Designing a minibinder against an SCP2 domain

A lone arginine stands in a loop beside the largely nonpolar binding site of the target, an SCP2 domain-containing protein from Thermotogota. The starting binder has 82 residues and lays its third helix along this site, with further contacts from the first two. All structures and binding changes here are computed, not measured.

Target sequence: MTAEKIARIIKEHFDEISVGDFSGTFQIIVHGETSEAFSFIFSEGKMEFAKGKIDNPDCTIETDEATFQALLEGTKRPMAAFMTGKLKVTGNLDLALKFGQMLG

Starting binder: SESERIEEEMREVREFFEEPMRNRDRMSEEEEREVKRRMPEIVKRLRRRFGDSEEGREYIAMFTAMYILYRIDFRIRLRRRR

Computed backbone of the complex, before any changes:
């Protein structure tokens, strides 16, 4: 499953819910033969999706295509990916936690 | 020693975050709900304990990433079952 398909599954979820007064920008960057970025912009009770990087996101998860797939398939331990620099999270960790909580 | 107790605590926390990803196909709905409830509470506890140090912030970032990956995987699995 491509990184874009995964990002659109996340988009479909947020399209179906209200996010209340939550606001902020969450970005996922996946490096492969080309780098792809997917942004989730929360404001005024809803989420807007954008393909591509945006300026000054509040929180970014950055990885590469092979690592992303291995993590989701369970064939790579997240600790190993993080310790080798193949998985990074930067910015507002409170926003990141809330993003994850709303995914389910 | 104190150092050994901290290492044991961190090892247990790491396993708590990684175990659901390894066994997600065998988890019941109740087990998944409990993991969903506990993961963010553990991150908040670690932020209170370690959040002011550079090393602690790296652990918190790592565990936050693991939580998000778990939630993304949950959405993917839910879609596949539909």
């Amino acid at each position: 499953m491509t990184a874009e398909k995964i990002a659109r599954i996340i988009k479909e979820h947020f399209d179906e819910i209200s996010v209340g007064d939550f606001s902020g920008t969450f970005q996922i960057i996946v490096h492969g033969e080309t780098s792809e970025a997917f942004s989730f912009i929360f404001s005024e009770g809803k989420m807007e999706f954008a393909k591509g990087k945006i300026d000054n996101p509040d929180c970014t998860i950055e990885t590469d295509e092979a690592t992303f797939q291995a993590l989701l398939e369970g064939t790579k331990r997240p600790m190993a990916a993080f310790m080798t620099g193949k998985l990074k999270v930067t910015g507002n960790l409170d926003l990141a936690l809330k993003f994850g909580q709303m995914l389910g | 020693s104190e150092s050994e107790r901290i290492e044991e605590e961190m090892r247990e926390v790491r396993e708590f975050f990684e175990e659901p990803m390894r066994n997600r196909d065998r988890m019941s709905e109740e087990e998944e709900r409990e993991v969903k409830r506990r993961m963010p509470e553990i991150v908040k506890r670690l932020r209170r304990r370690f959040g002011d140090s550079e090393e602690g912030r790296e652990y918190i970032a790592m565990f936050t990433a693991m939580y998000i990956l778990y939630r993304i995987d949950f959405r993917i699995r839910l879609r596949r079952r539909r």

Each mutant carries one or two swaps in the current lead, the best binder so far.

1. Is swapping tyrosine 67 to glutamine and isoleucine 68 to tyrosine affinity-enhancing, affinity-reducing or neutral? Prediction: strongly affinity-reducing. In helix 3, Tyr67 lies against target Leu97, Gly100 and Gln101, while Ile68 nestles among target Phe26, Ile61, Ala96 and Phe99. The mutant cannot be placed reliably. Losing one ring or crowding the pocket with another could each be responsible.

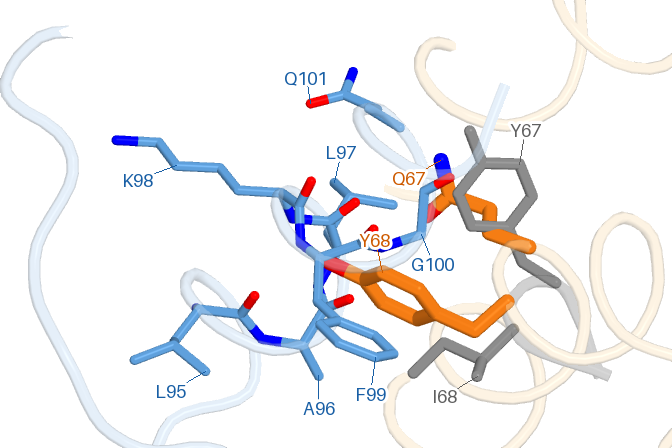
Tyrosine 67 to glutamine and isoleucine 68 to tyrosine, overlaid on the earlier pose near target Leu97 and Phe99, with old side chains gray, new ones orange and target residues blue. These views use one predicted model apiece and draw its polar contacts as dashes; a bond that most other predictions lack is treated as absent in the text.

2. Is the interaction likely to be reinforced by lysine 44 to threonine plus threonine 64 to tyrosine? Prediction: no, likely undermined. Lys44 in helix 2 has no steady partner, but Thr64 in helix 3 meets target Ala96. The mutant's position is uncertain. A ring may be too large at 64, though neither swap is tested alone.

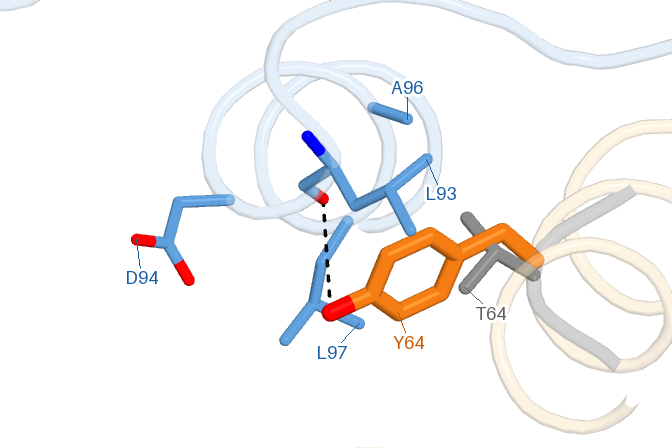
Threonine 64 to tyrosine, near target Leu93, Ala96 and Leu97.

3. How does arginine 22 to phenylalanine affect the bound state? Prediction: it is essentially unaltered. Arg22 in helix 1 sits near the like charge of target Arg77. Phenylalanine removes that pairing but finds no lasting contact, suggesting that the repulsion costs little.

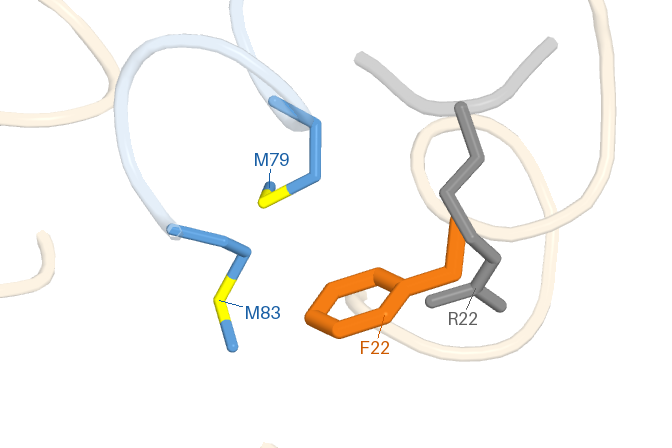
Arginine 22 to phenylalanine, with the old binder overlaid on the new pose near target Met79 and Met83.

4. How would you classify glutamate 18 to aspartate with aspartate 73 to asparagine? Prediction: neutral for affinity. In helix 1, residue 18 still touches target Arg77 but trades their salt bridge for a hydrogen bond to the target's Met79 backbone. Asn73 in helix 3 bonds to the target's Leu72 backbone. Binder Glu19 takes over the salt bridge, which may compensate.

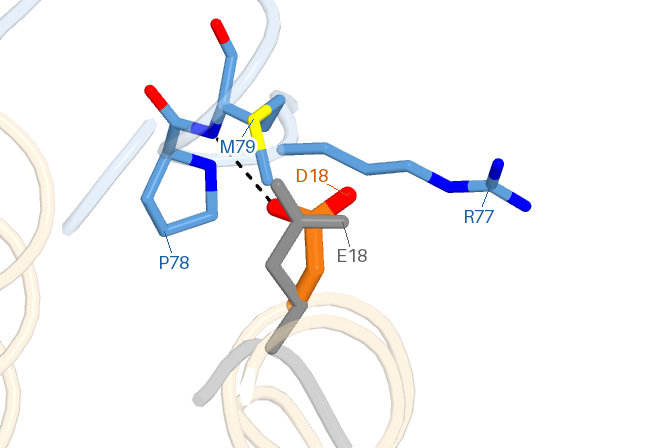
Glutamate 18 to aspartate, near target Arg77, Pro78 and Met79.

5. Is isoleucine 72 to leucine likely to reinforce the interaction? Prediction: no, it likely undermines it. Ile72 in helix 3 rests on target Ile10, and the mutant has no dependable placement. These side chains are equally large and both nonpolar, so the position of the branch probably matters.

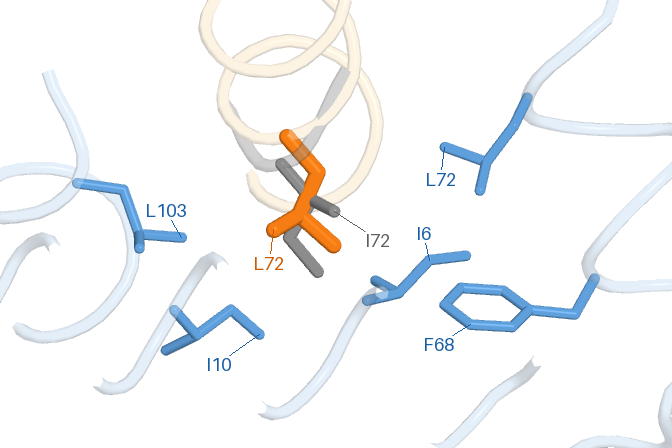
Isoleucine 72 to leucine, near target Ile6, Ile10 and Phe68.

6. What do arginine 22 to glutamine and arginine 24 to phenylalanine do to the bound state? Prediction: its stability is about the same. Arg24 in helix 1 hydrogen-bonds to the backbone of target Leu72 and Glu73. In the mutant the binder shifts, Phe24 meets target Met79, Ala80 and Met83, and Gln22 has no steady partner. New nonpolar packing may offset the lost bonds.

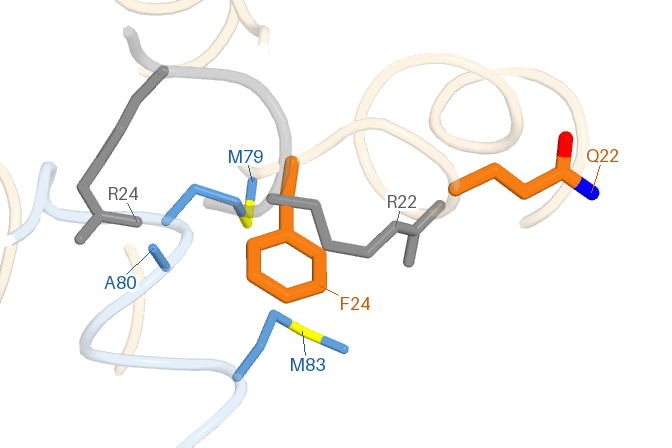
Arginine 22 to glutamine and arginine 24 to phenylalanine, with target Met79, Ala80 and Met83.

7. Does arginine 22 to asparagine enhance affinity, reduce it or do neither? Prediction: neither. Asn22 only grazes target Arg77, and removing the like charge again brings no evident benefit.

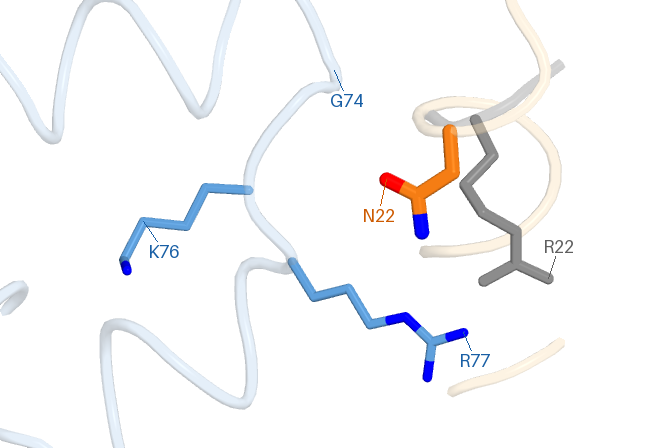
Arginine 22 to asparagine, near target Lys76 and Arg77.

8. Would isoleucine 76 to tryptophan reinforce the interaction? Prediction: no, it is likely undermined. Ile76 in helix 3 touches target Met1, Ile6 and Leu72. Tryptophan keeps only Met1 and reaches target Ile9, which binder Arg79 releases. The broad ring seems unable to settle where isoleucine fits.

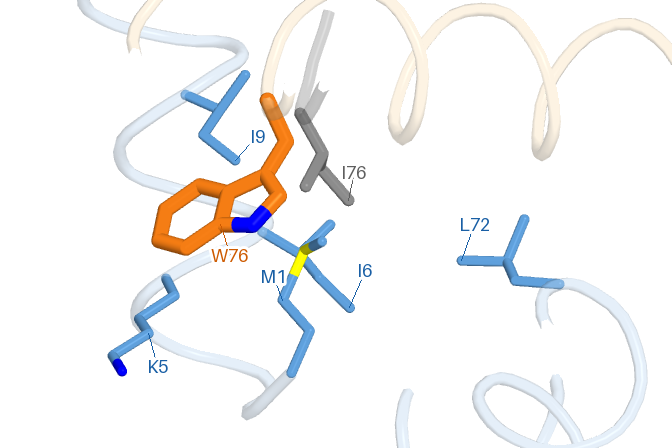
Isoleucine 76 to tryptophan, near target Met1, Ile6 and Ile9.

9. How would you characterise the impact of glutamate 15 to glutamine with isoleucine 72 to threonine? Prediction: the bound state is greatly destabilised. Glu15 in helix 1 has no regular target contact, whereas Ile72 meets target Ile10. No trustworthy arrangement emerges for the mutant. Smaller, polar threonine is the likelier cause, given that even leucine fares poorly there.

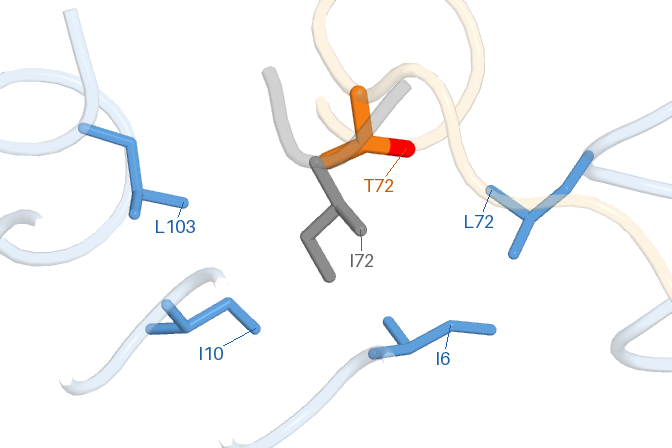
Isoleucine 72 to threonine, overlaid on the earlier pose near target Ile6, Ile10 and Leu103.

10. Is arginine 22 to tyrosine with lysine 44 to arginine affinity-enhancing, affinity-reducing or neutral? Prediction: neutral. Tyr22 leans on target Arg77 in place of a like charge, and Arg44 brushes target Gln101. These contacts apparently add little, and the starting binder remains the current lead.

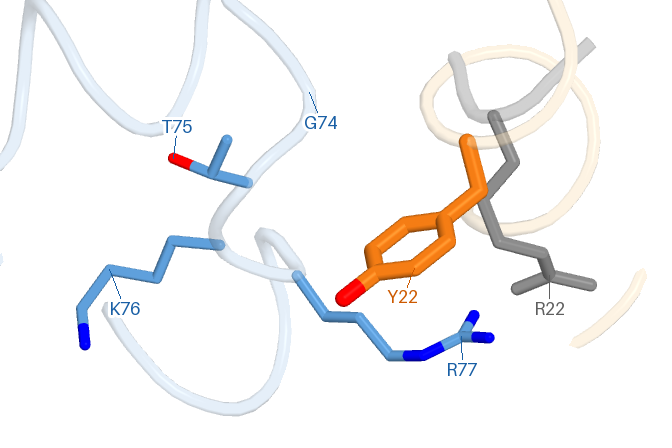
Arginine 22 to tyrosine, near target Lys76 and Arg77.

11. Is the interaction likely to be reinforced by proline 40 to leucine plus threonine 64 to lysine? Prediction: no, likely severely undermined. Pro40 in helix 2 sits against target Leu97 and Gln101, and Thr64 against target Ala96. Where the mutant sits is unclear. Lysine may force bulk and charge into a tight nonpolar spot, but losing proline could also contribute.

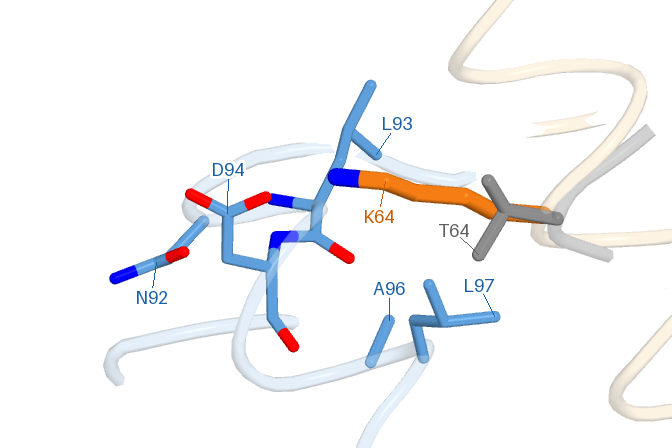
Threonine 64 to lysine, overlaid on the earlier pose near target Leu93, Ala96 and Leu97.

12. How do arginine 14 to leucine and tyrosine 59 to leucine affect the bound state? Prediction: it is greatly stabilised. Residue 14 in helix 1 touches target Met79 before and after, and leucine plausibly suits that nonpolar partner better. Residue 59 in helix 3 has no steady contact in either form. Binder Arg71 also gains hydrogen bonds to the backbone of target Gly100 and Gly104. Neither swap can take sole credit, and both carry forward in the current lead.

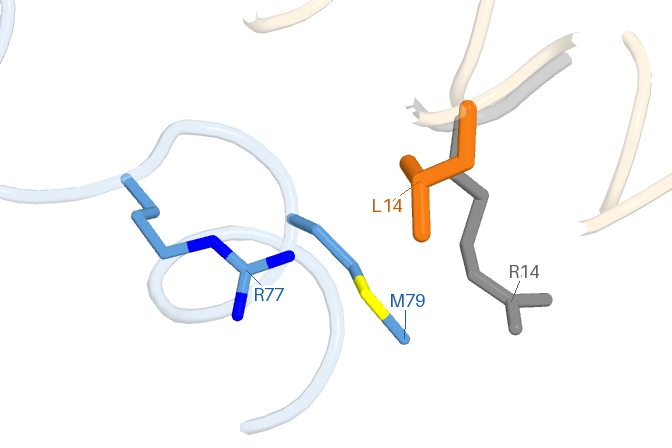
Arginine 14 to leucine, near target Arg77 and Met79.

13. How would you classify methionine 66 to arginine? Prediction: affinity-reducing. Met66 in helix 3 covers target Pro78, whereas arginine only skims target Phe82 and Leu87. The salt bridge from binder Glu18 to target Arg77 also disappears. A charge seems ill suited to this nonpolar patch.

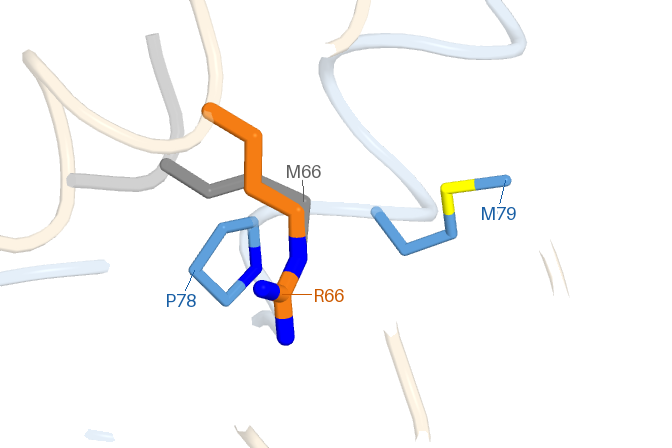
Methionine 66 to arginine, near target Pro78 and Met79.

14. Would methionine 62 to arginine reinforce the interaction? Prediction: no, it is likely undermined. Met62 in helix 3 contacts target Met79 and Phe82. Arginine keeps Phe82, bonds to its backbone and reaches target Gly85, but leaves Met79. The new hydrogen bond apparently does not repay the lost packing.

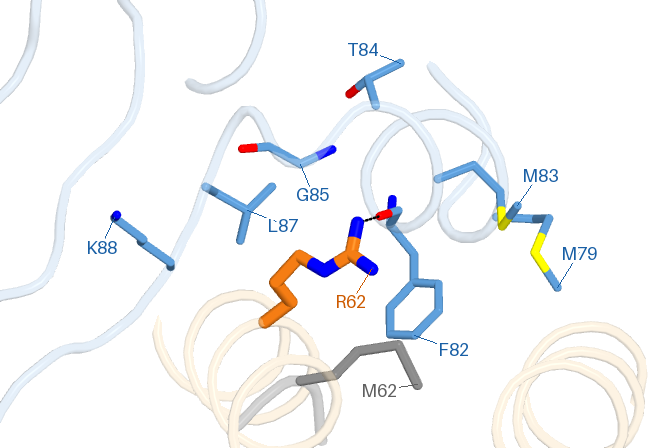
Methionine 62 to arginine, near target Met79, Phe82 and Gly85.

15. What do proline 40 to valine and methionine 66 to leucine do to the bound state? Prediction: it is destabilised. Val40 keeps target Gln101 but loses Leu97, while Leu66 still meets target Pro78. Binder Arg24 also loses its bond to the target's Glu73 backbone. Altered shape may disturb the fit, though the two swaps cannot be separated.

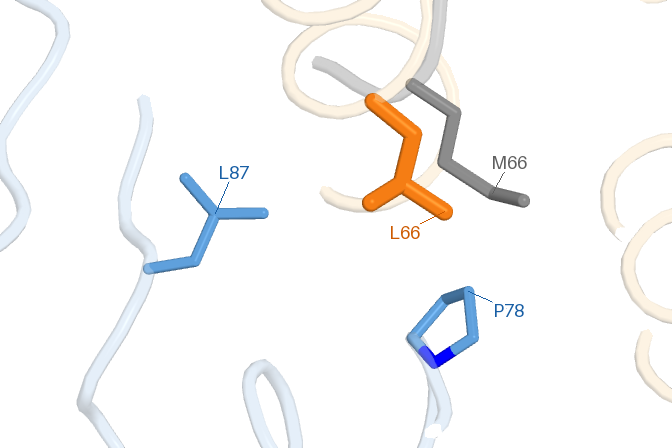
Methionine 66 to leucine, near target Pro78 and Leu87.

16. Does lysine 44 to arginine alone enhance affinity, reduce it or do neither? Prediction: neither. In the current lead, Lys44 rests on target Leu97. Arginine keeps that contact and hydrogen-bonds to target Gln101, but packing lost elsewhere may cancel any gain. The swap is not kept.

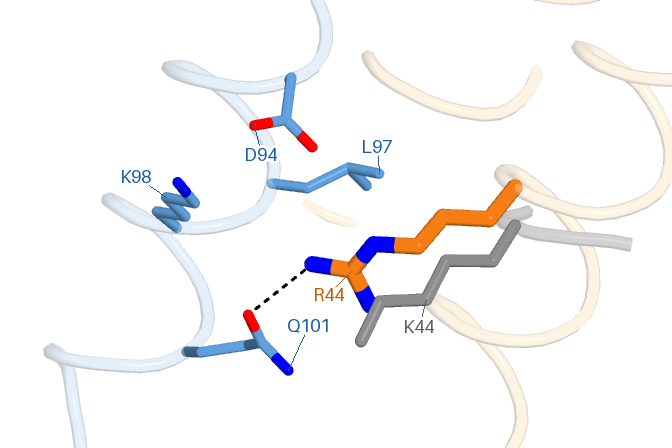
Lysine 44 to arginine, near target Leu97 and Gln101.

17. Is aspartate 73 to arginine likely to reinforce the interaction? Prediction: no, it likely undermines it severely. Asp73 scarcely reaches target Leu72, while arginine presses against it and bonds to its backbone. However, binder Arg24 loses its own bond there, and binder Glu18 loses target Arg77. Asparagine makes a similar bond in mutant 4 without a net penalty, so arginine's bulk or positive charge may be the problem.

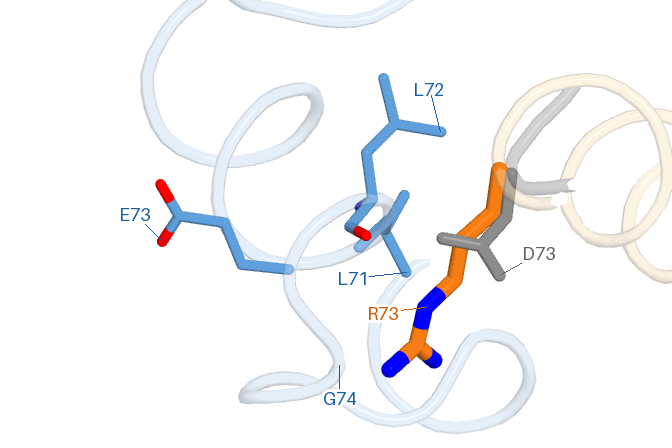
Aspartate 73 to arginine, near target Leu72 and Glu73.

18. How would you characterise the impact of arginine 71 to valine? Prediction: the bound state is stabilised. Valine in helix 3 gives up arginine's hydrogen bonds to target Gly100 and Gly104 but fits against both glycines and target Leu103. Binder Tyr67 and Arg75 now bond to those backbones, and binder Ile68 gains contact with target Phe99. A compact side chain may let the helix seat better. This swap is kept.

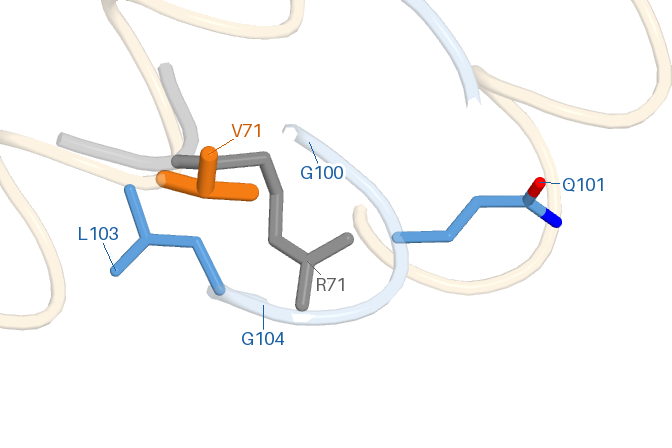
Arginine 71 to valine, near target Gly100, Leu103 and Gly104.

The best design overall combines arginine 14 to leucine, tyrosine 59 to leucine and arginine 71 to valine. Its interface is confidently modelled, and its predicted binding is far better than the starting binder's.

Final binder: SESERIEEEMREVLEFFEEPMRNRDRMSEEEEREVKRRMPEIVKRLRRRFGDSEEGRELIAMFTAMYILYVIDFRIRLRRRR

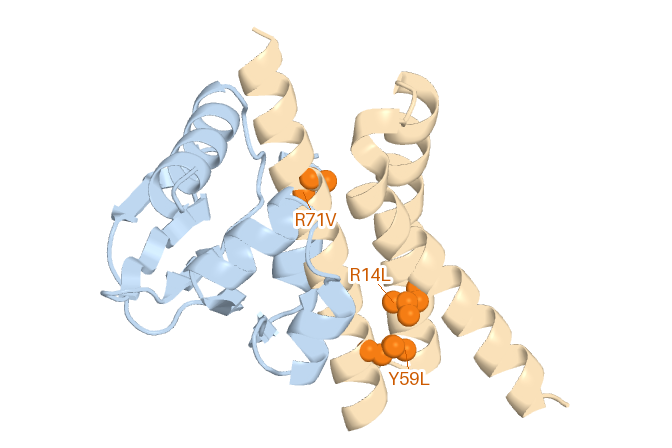
The final complex, with the target pale blue, the binder pale orange and the swapped side chains as orange spheres.

The predictions favor a binder whose third helix offers closely fitting, mostly nonpolar side chains. That means isoleucine at 68, 72 and 76, methionine at 62 and 66 facing target Pro78, Met79 and Phe82, and compact valine at 71 beside the target's glycines. Paired swaps more tentatively support tyrosine at 67, a small residue at 64, proline at 40 and leucines at 14 and 59.

Around this core, the favored design keeps salt bridges from binder Glu18, Arg47 and Arg79 to target Arg77, Asp94 and Glu12 respectively, while binder position 22 tolerates varied chemistry. The predictions discourage arginine at 62, 66 or 73, large side chains at 64, 68 or 76, and even a change of branching at 72. An extra hydrogen bond is not expected to help if it displaces existing packing.